Round by round: replacements in a 74-residue minibinder against a YbaK-type domain

Target, YbaK/aminoacyl-tRNA synthetase-associated domain-containing protein from Sphingomonadales (possibly one domain of it): MTEDELYAEFAKAGIATETIEHPPVYTVDQSTAIHDALPAAHTKNLFLKDKHKRLWLIVLPSDRRADLKAFAELLGAGKFSFGKADEMEQVLGVSPGSVTPLAIANTTPGEVSLVFDAAFAGADRIAVHPLRNTATVAMPFAALVTWLEARGHAVRTVALP
Starting binder design: GMRLFRVIMKSLTEDVKLISHIPAEEVITPKTMMDHFVNVEDVEFLKREGNKWYFDVIKNNKDWKAVFELIEKL

A model of the two together, with the target as the first chain:
């Protein structure tokens, strides 16, 4: 799946998107400009492996600190560790730093357990990488969930600790 | 049917570019295009050149230039 193919699919589904281009690593001032220009719930994307070798993608607000032990307990997962760069490339088809829930479209249904924090639910947009870390795309959260489910992927939305 | 528009907004004061992909029905005028600008303080239509429509936009109290372009019929 390419970025252009993503935009074409979203357009055919009636999903309007807004994308900002930026460097892969940016300053505090650049981060402020990005967030001001692209009002949306910005994300932190954790590609994790649990003790039972199950793969997870946990998406939470960018300003939130992750408590992996608490996440594992809530989700009924084994102890988490971070997925390796080669696992990201083989499973998600993305480089480190470009992890995104949109990359679930590159996986087989059930291969990666996708979890969103409940803070993303509602009328506001979610901001995620469009398969590269030099851009961020905003779209309605419900539309992203529907699009993933239409492709056969289960989506969990839970209040993460 | 549906048509695909690409909107490119460039800040005049910062090195920032926004790119939107907007599906819209076939009856599109500058007035209805102005409704597609989100989180902006003001929009002014300037001109049309072929399949491109040009706007001045105020966003976050800064000046931007915007171009709507019809790029595909869906």
């Amino acid at each position: 799946m390419t970025e252009d193919e993503l935009y074409a699919e979203f357009a055919k589904a009636g999903i309007a998107t807004e994308t900002i281009e930026h460097p892969p690593v940016y300053t505090v001032d650049q981060s402020t400009a990005i967030h001001d220009a692209l009002p949306a719930a910005h994300t932190k994307n954790l590609f994790l492996k649990d003790k039972h070798k199950r793969l997870w993608l946990i998406v939470l607000p960018s300003d939130r600190r992750a408590d992996l032990k608490a996440f594992a307990e809530l989700l009924g997962a084994g102890k988490f560790s971070f997925g390796k760069a080669d696992e990201m490339e083989q499973v998600l088809g993305v480089s480190p730093g470009s992890v995104t829930p949109l990359a679930i479209a590159n996986t087989t249904p059930g291969e990666v357990s996708l979890v969103f924090d409940a803070a993303f639910a509602g009328a506001d947009r979610i901001a995620v990488h469009p398969l590269r870390n030099t851009a961020t795309v905003a779209m309605p959260f419900a539309a992203l969930v529907t699009w993933l489910e239409a492709r056969g992927h289960a989506v969990r939305t839970v209040a993460l600790p | 049917g549906m048509r695909l528009f690409r909107v490119i907004m460039k800040s005049l004061t910062e090195d920032v570019k926004l790119i939107s992909h907007i599906p819209a029905e076939e009856v599109i005028t500058p007035k209805t295009m102005m409704d597609h600008f989100v989180n902006v303080e003001d929009v002014e239509f300037l001109k049309r050149e072929g399949n491109k429509w040009y706007f001045d936009v105020i966003k976050n109290n800064k000046d931007w230039k915007a171009v709507f372009e019809l790029i595909e019929k869906l």

Q: Where does the binder sit?
A: It covers a patch made of target helix residues such as Y7, A11 and K12, the edge strand E18 to I20, and nearby loops. In the starting design, binder strand 2 runs beside that target strand: I19 pairs with target T19 backbone to backbone, V16 and L18 pack on I20, and K17 forms a salt bridge with E21. Binder L4 and P23 meet A11, H21 meets Y7, L74 meets K12, and the N60 side chain hydrogen-bonds to the backbone of D36.

Q: How are the replacements judged?
A: By computation alone: a model predicts each interface and scores it, so neither the structures nor the outcomes are measured. Each round alters the running best, which at first is the starting design.

1. Q: What does L4M do on binder strand 1?
A: It ranks lower than the running best, a plain predicted loss, so L4 stays. L4 packs on target A11. For M4 the model finds no placement it can trust, so its new contacts are unknown. Both side chains are nonpolar, and the contacts don't explain the drop.

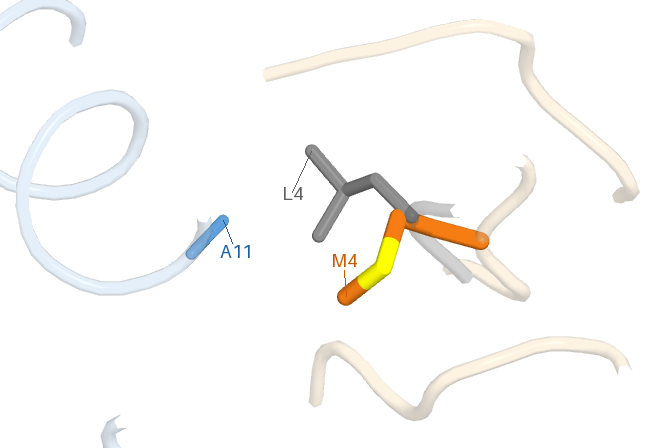
Close-up of L4M with target residue A11; the old side chain is gray, the new one orange and the target blue. Here and below, any dashes link polar atoms that lie close in one sampled model; a bond that most other predictions lack is treated as absent in the text.

2. Q: What follows from N60D, in a binder loop?
A: Predicted binding is weaker, and the running best is unchanged. The N60 side chain hydrogen-bonds to the backbone of target D36, while D60 has no dependable modelled position. A likely reason is charge: aspartate puts a negative group where a neutral amide sat, close to acidic D36.

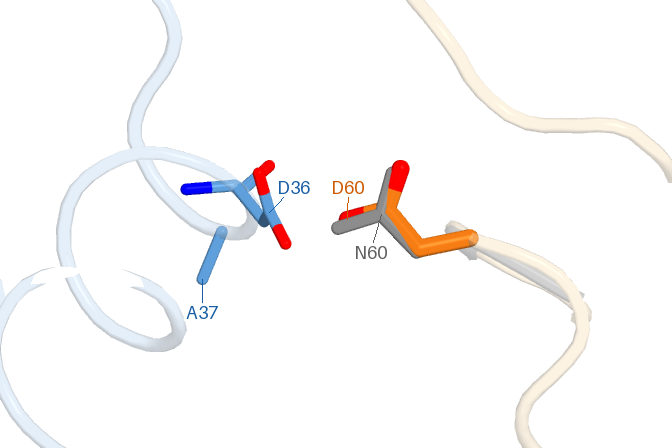
Close-up of N60D, laid onto the earlier design's pose, with target residues D36 and A37.

3. Q: How does F68E fare on binder strand 5?
A: It is expected to reduce affinity, and F68 is kept. F68 has no steady contact with the target, so no lost contact accounts for this, and the model is unsure where the variant sits. Perhaps the charged side chain suits the binder's own structure less well than the nonpolar ring.

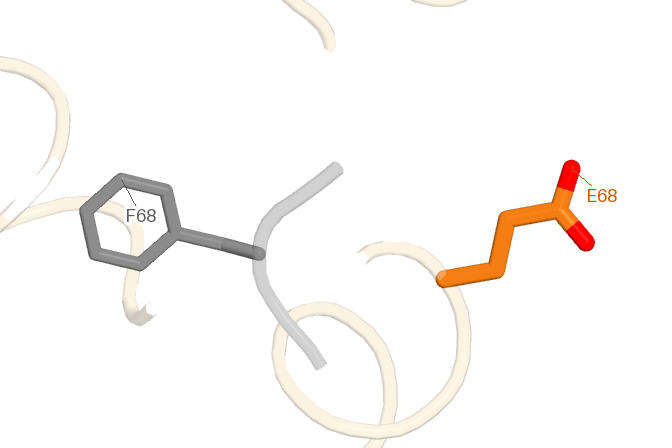
Close-up of F68E, laid onto the earlier design's pose; no target residue is close enough to be drawn.

4. Q: And H21L, on binder strand 2?
A: A predicted loss, so the design carried forward is still the starting one. H21 packs on target Y7, and its backbone pairs with that of T17. No reliable pose emerges for L21. Leucine is nonpolar but has no aromatic ring to set against Y7, which may be part of the cost.

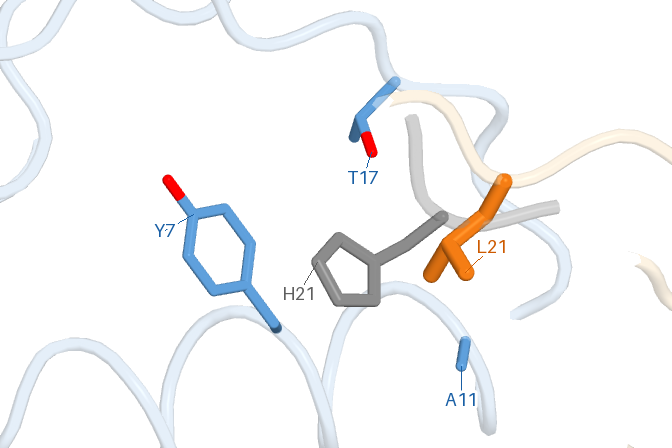
Close-up of H21L with target residues Y7, A11 and T17.

5. Q: What happens when L4M, E14G and I19T arrive together, on strand 1, in a loop and on strand 2?
A: The trio ranks higher, a plain predicted gain, and becomes the running best. The whole pose shifts. M4 packs on A8 as well as A11. T19 of the binder keeps the backbone pairing with T19 of the target but drops I19's packing on E21. Position 14 has no steady contact before or after. Elsewhere, the S20 side chain gains a hydrogen bond to the backbone of T17, F37 packs on E18, and V38 bonds to E18 through its backbone. The K17 salt bridge, H21's backbone pairing and P23's contact with G14 disappear. The new contacts may outweigh the lost ones, but no single replacement can be credited.

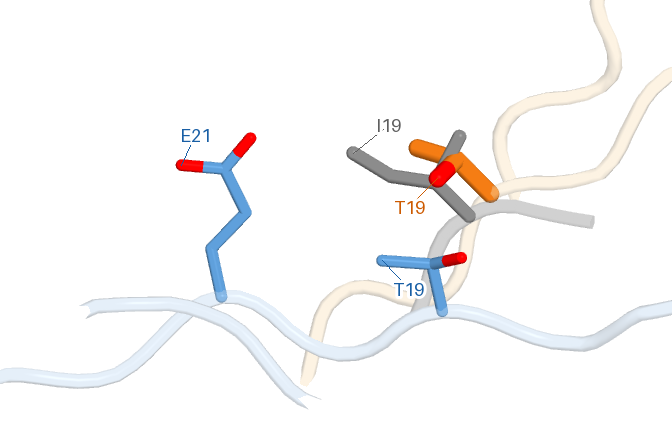
Close-up of I19T with target residues T19 and E21.

6. Q: What do D35K, N60D and K73E do together, in helix 1 and two loop positions?
A: Predicted binding is far weaker, and the round 5 design remains the running best. K73 hydrogen-bonds to the backbone of target D4 and packs on A8; N60 only grazes A37, and D35 has no steady contact. None of the three new side chains can be placed with confidence. K73E reverses a charge beside acidic D4, a plausible source of repulsion, though the three effects can't be separated.

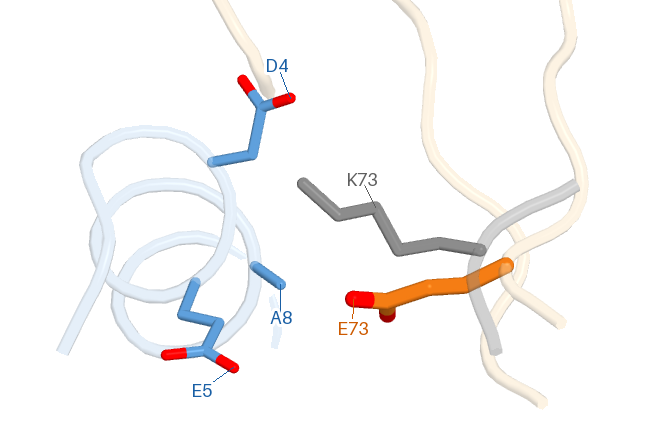
Close-up of K73E, laid onto the earlier design's pose, with target residues D4, E5 and A8.

7. Q: How do L18K and T19S on strand 2 fare alongside N60D?
A: Much worse: the group ranks far lower, and nothing is carried forward. L18 packs on target I20, binder T19 pairs with target T19 through the backbone, and N60 has only a slight contact with A37. The variant's pose is not dependable. Lysine brings charge to a nonpolar contact at I20, which may hurt, but the share of each replacement is unknown.

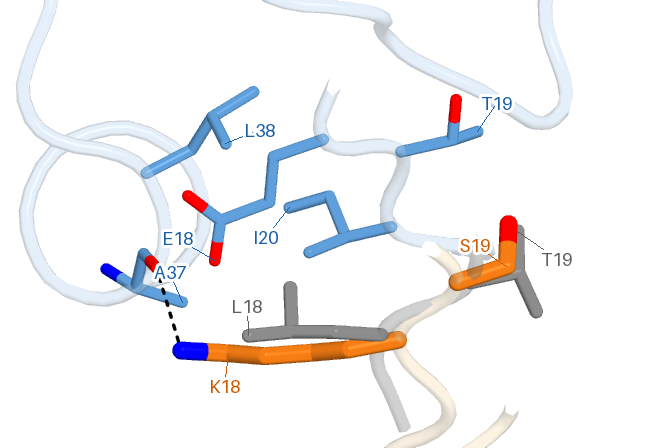
Close-up of L18K and T19S with target residues E18, T19, I20, A37 and L38.

8. Q: What is the effect of R6K, L18S and P23Y, one on strand 1 and two on strand 2?
A: A large predicted loss, leaving the running best as it was. L18 packs on I20 and P23 on A11, whereas R6 has no steady target contact. The model offers no trustworthy pose for the new trio. Serine is smaller and more polar than leucine, so it may fill the site at I20 poorly. Whether Y23 helps or harms stays hidden in the combination.

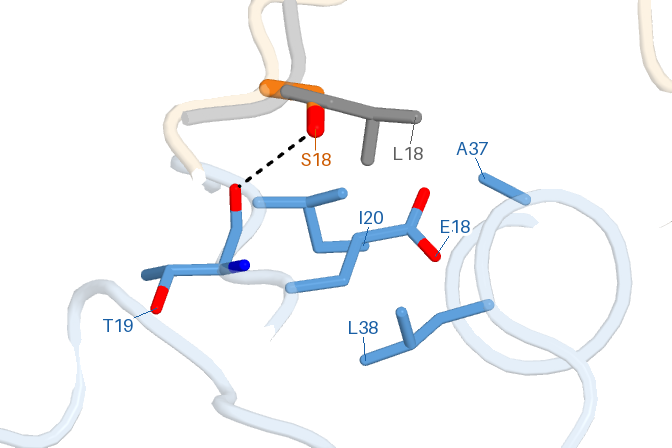
Close-up of L18S with target residues E18, T19, I20, A37 and L38.

9. Q: Does R3K matter, on strand 1?
A: Hardly: predicted binding is about the same, and R3 is retained. Neither side chain makes a steady target contact, and the positive charge is preserved, which fits the flat result.

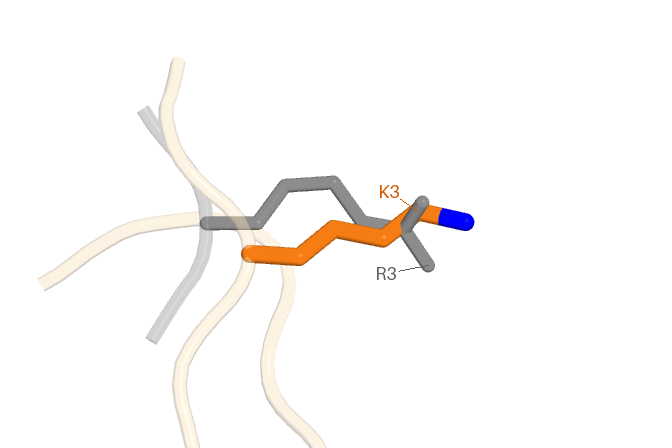
Close-up of R3K; no target residue is close enough to be drawn.

10. Q: What about D63E, on strand 5?
A: Again the predicted affinity is essentially level, and D63 stays in the running best. Position 63 has no steady target contact with either acid. Elsewhere L74 picks up packing on Y7 while M4 loses A8, a trade that may roughly cancel.

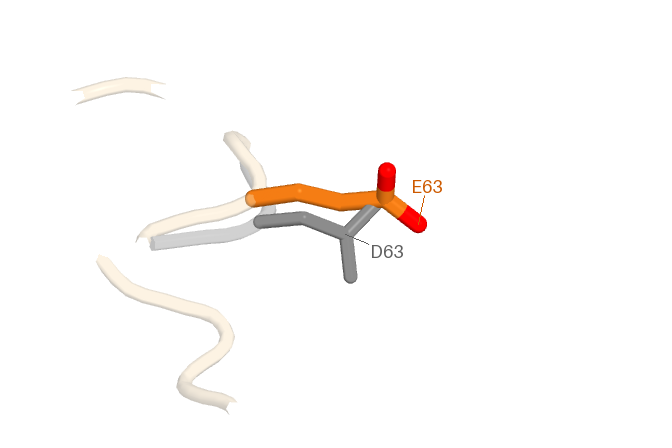
Close-up of D63E; no target residue is close enough to be drawn.

11. Q: What does P23F bring to strand 2?
A: It is expected to enhance affinity by a large margin, and F23 enters the running best. P23 packs on A11 alone; F23 packs on A11 and K12. M4 also reaches K12, V16 meets A37, and L74 meets Y7, while L18's packing on I20 and V38's backbone bond to E18 are lost. The larger aromatic side chain probably covers more of the helix surface.

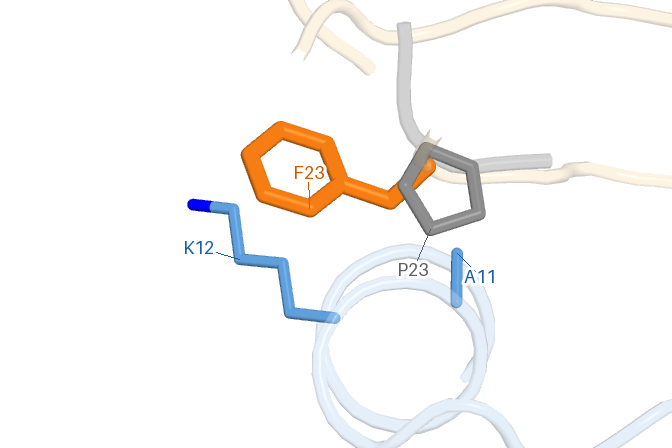
Close-up of P23F with target residues A11 and K12.

12. Q: Can H21M serve on strand 2?
A: Not by this prediction: it ranks far lower, and H21 remains. H21 packs on target Y7, and M21 has no confident placement. As with leucine in round 4, methionine lacks an aromatic ring, so the loss of a ring beside Y7 is a reasonable suspect.

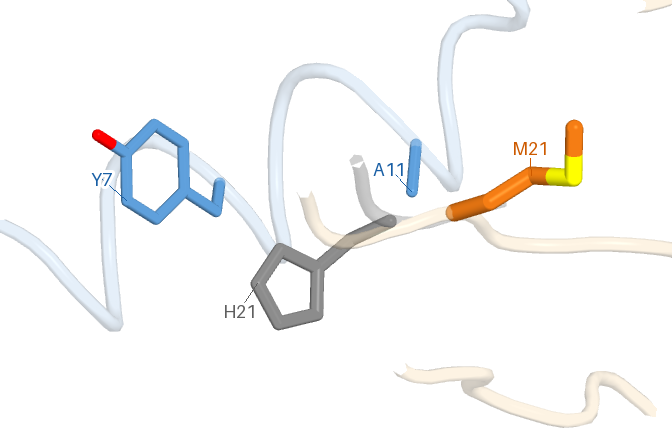
Close-up of H21M, laid onto the earlier design's pose, with target residues Y7 and A11.

13. Q: What does V57I do on strand 4?
A: Predicted binding is stronger, a plain gain, and I57 joins the running best. Neither V57 nor I57 steadily touches the target. Elsewhere L18 packs on I20 again and also on L38, while V16 lets go of A37. The slightly larger side chain may act indirectly, through the binder's own packing.

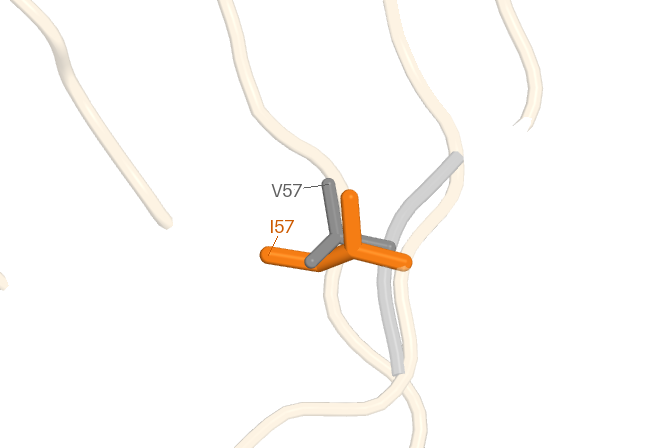
Close-up of V57I; no target residue is close enough to be drawn.

14. Q: What if F23P restores proline on strand 2?
A: A large predicted loss follows, so F23 stays. P23 keeps A11 but gives up K12. M4 also loses K12 and L18 loses L38, with M2 gaining K12 in partial exchange. The smaller ring likely covers less of the target, consistent with round 11.

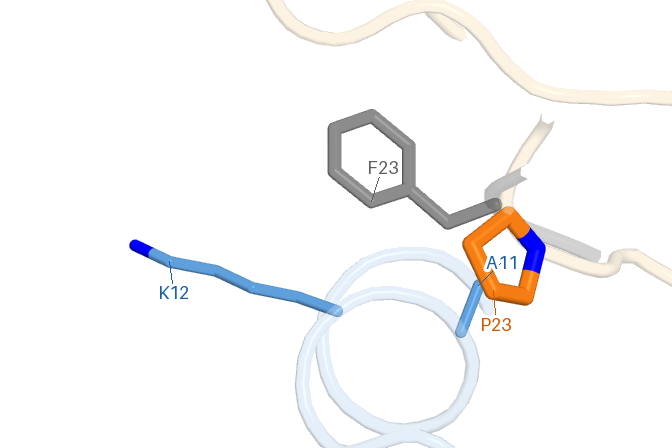
Close-up of F23P with target residues A11 and K12.

15. Q: And N60D by itself, now that the pose has changed?
A: It ranks lower, and the running best keeps N60. Here the N60 side chain hydrogen-bonds to the backbone of A37 and packs on P39; D60 holds no steady contact. V16 regains A37, but L18 loses L38. The added negative charge near D36 is again a likely handicap.

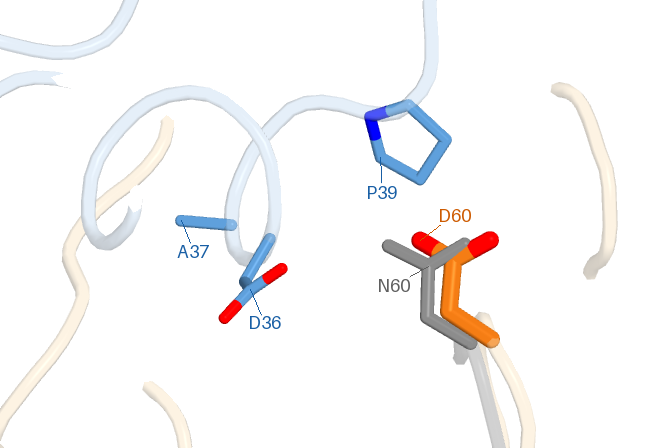
Close-up of N60D with target residues D36, A37 and P39.

16. Q: How does N60D do with I58L on strand 4 and K62I on strand 5?
A: Predicted binding is far weaker, and the running best holds. N60 stands to lose its bond to A37 and its packing on P39, while I58 and K62 have no steady target contact. The model gives no firm pose for the variant. N60D is a loss alone in round 15, but how the others contribute is unresolved.

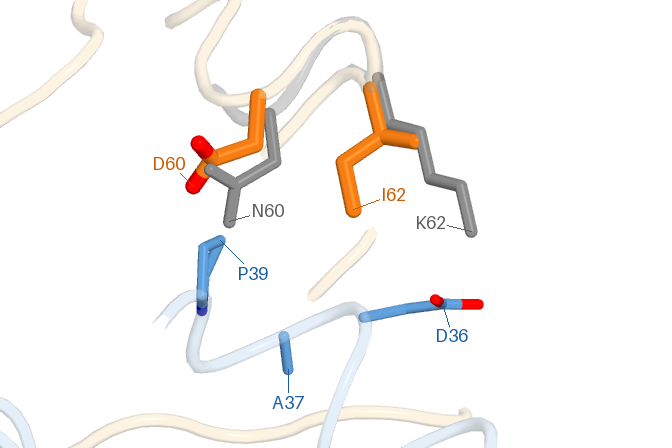
Close-up of N60D and K62I, laid onto the earlier design's pose, with target residues D36, A37 and P39.

17. Q: What does H36E do in helix 1?
A: It is expected to reduce affinity, so H36 is kept. Both side chains make only slight contact with target A16. L18's packing on L38 is lost, but the contacts give no clear reason why a change at position 36 should cause that.

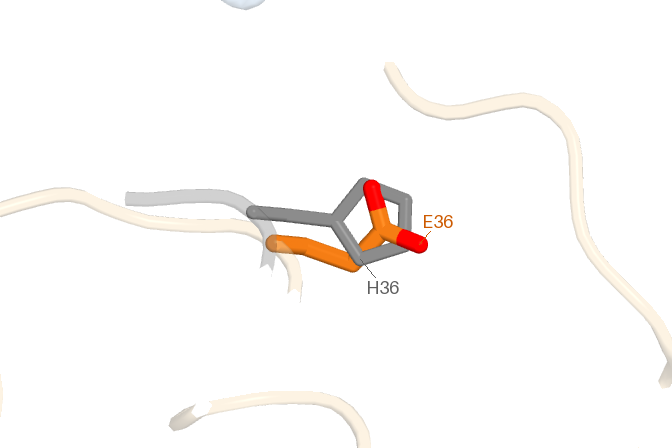
Close-up of H36E; no target residue is close enough to be drawn.

Q: Which design is the overall best?
A: The one from round 13, carrying L4M, E14G, I19T, P23F and V57I. It is predicted to bind far more strongly than the starting design.

Final binder design: GMRMFRVIMKSLTGDVKLTSHIFAEEVITPKTMMDHFVNVEDVEFLKREGNKWYFDIIKNNKDWKAVFELIEKL

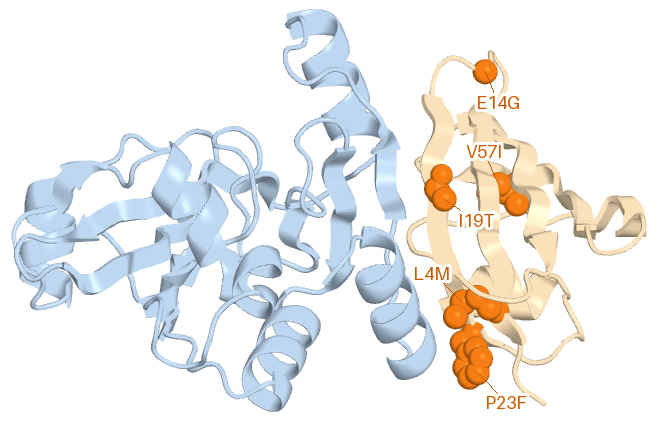
The whole final complex, target pale blue and binder pale orange, with the side chains that differ from the start as orange spheres.

Q: What does this target want from a binder?
A: The predictions favor a large aromatic side chain at position 23, against A11 and K12: phenylalanine beats proline in both directions, while tyrosine is untested alone. They favor histidine at 21, beside Y7, over leucine or methionine. At 60 they favor a neutral amide that can bond to the backbone of A37 and pack on P39; aspartate loses in every round that includes it, twice on its own. Position 18 seems to want a nonpolar side chain against I20 and L38, though lysine and serine are tried only in groups. Methionine at 4 packs on A8, A11 and K12 in the final design, yet it loses alone in the starting one, so its value depends on context.

The final model also shows K59 in a salt bridge with E18 and L74 packing on D4, Y7 and A8, but neither position is tested. Keeping positive charge at 73, near D4, looks prudent, though its reversal is seen only in a group. Away from the interface, F68E and V57I show that residues without steady target contact can still shift the prediction. What to avoid, then, is negative charge at 60, a small side chain at 23, the loss of histidine at 21 and, more tentatively, polar or charged groups at 18.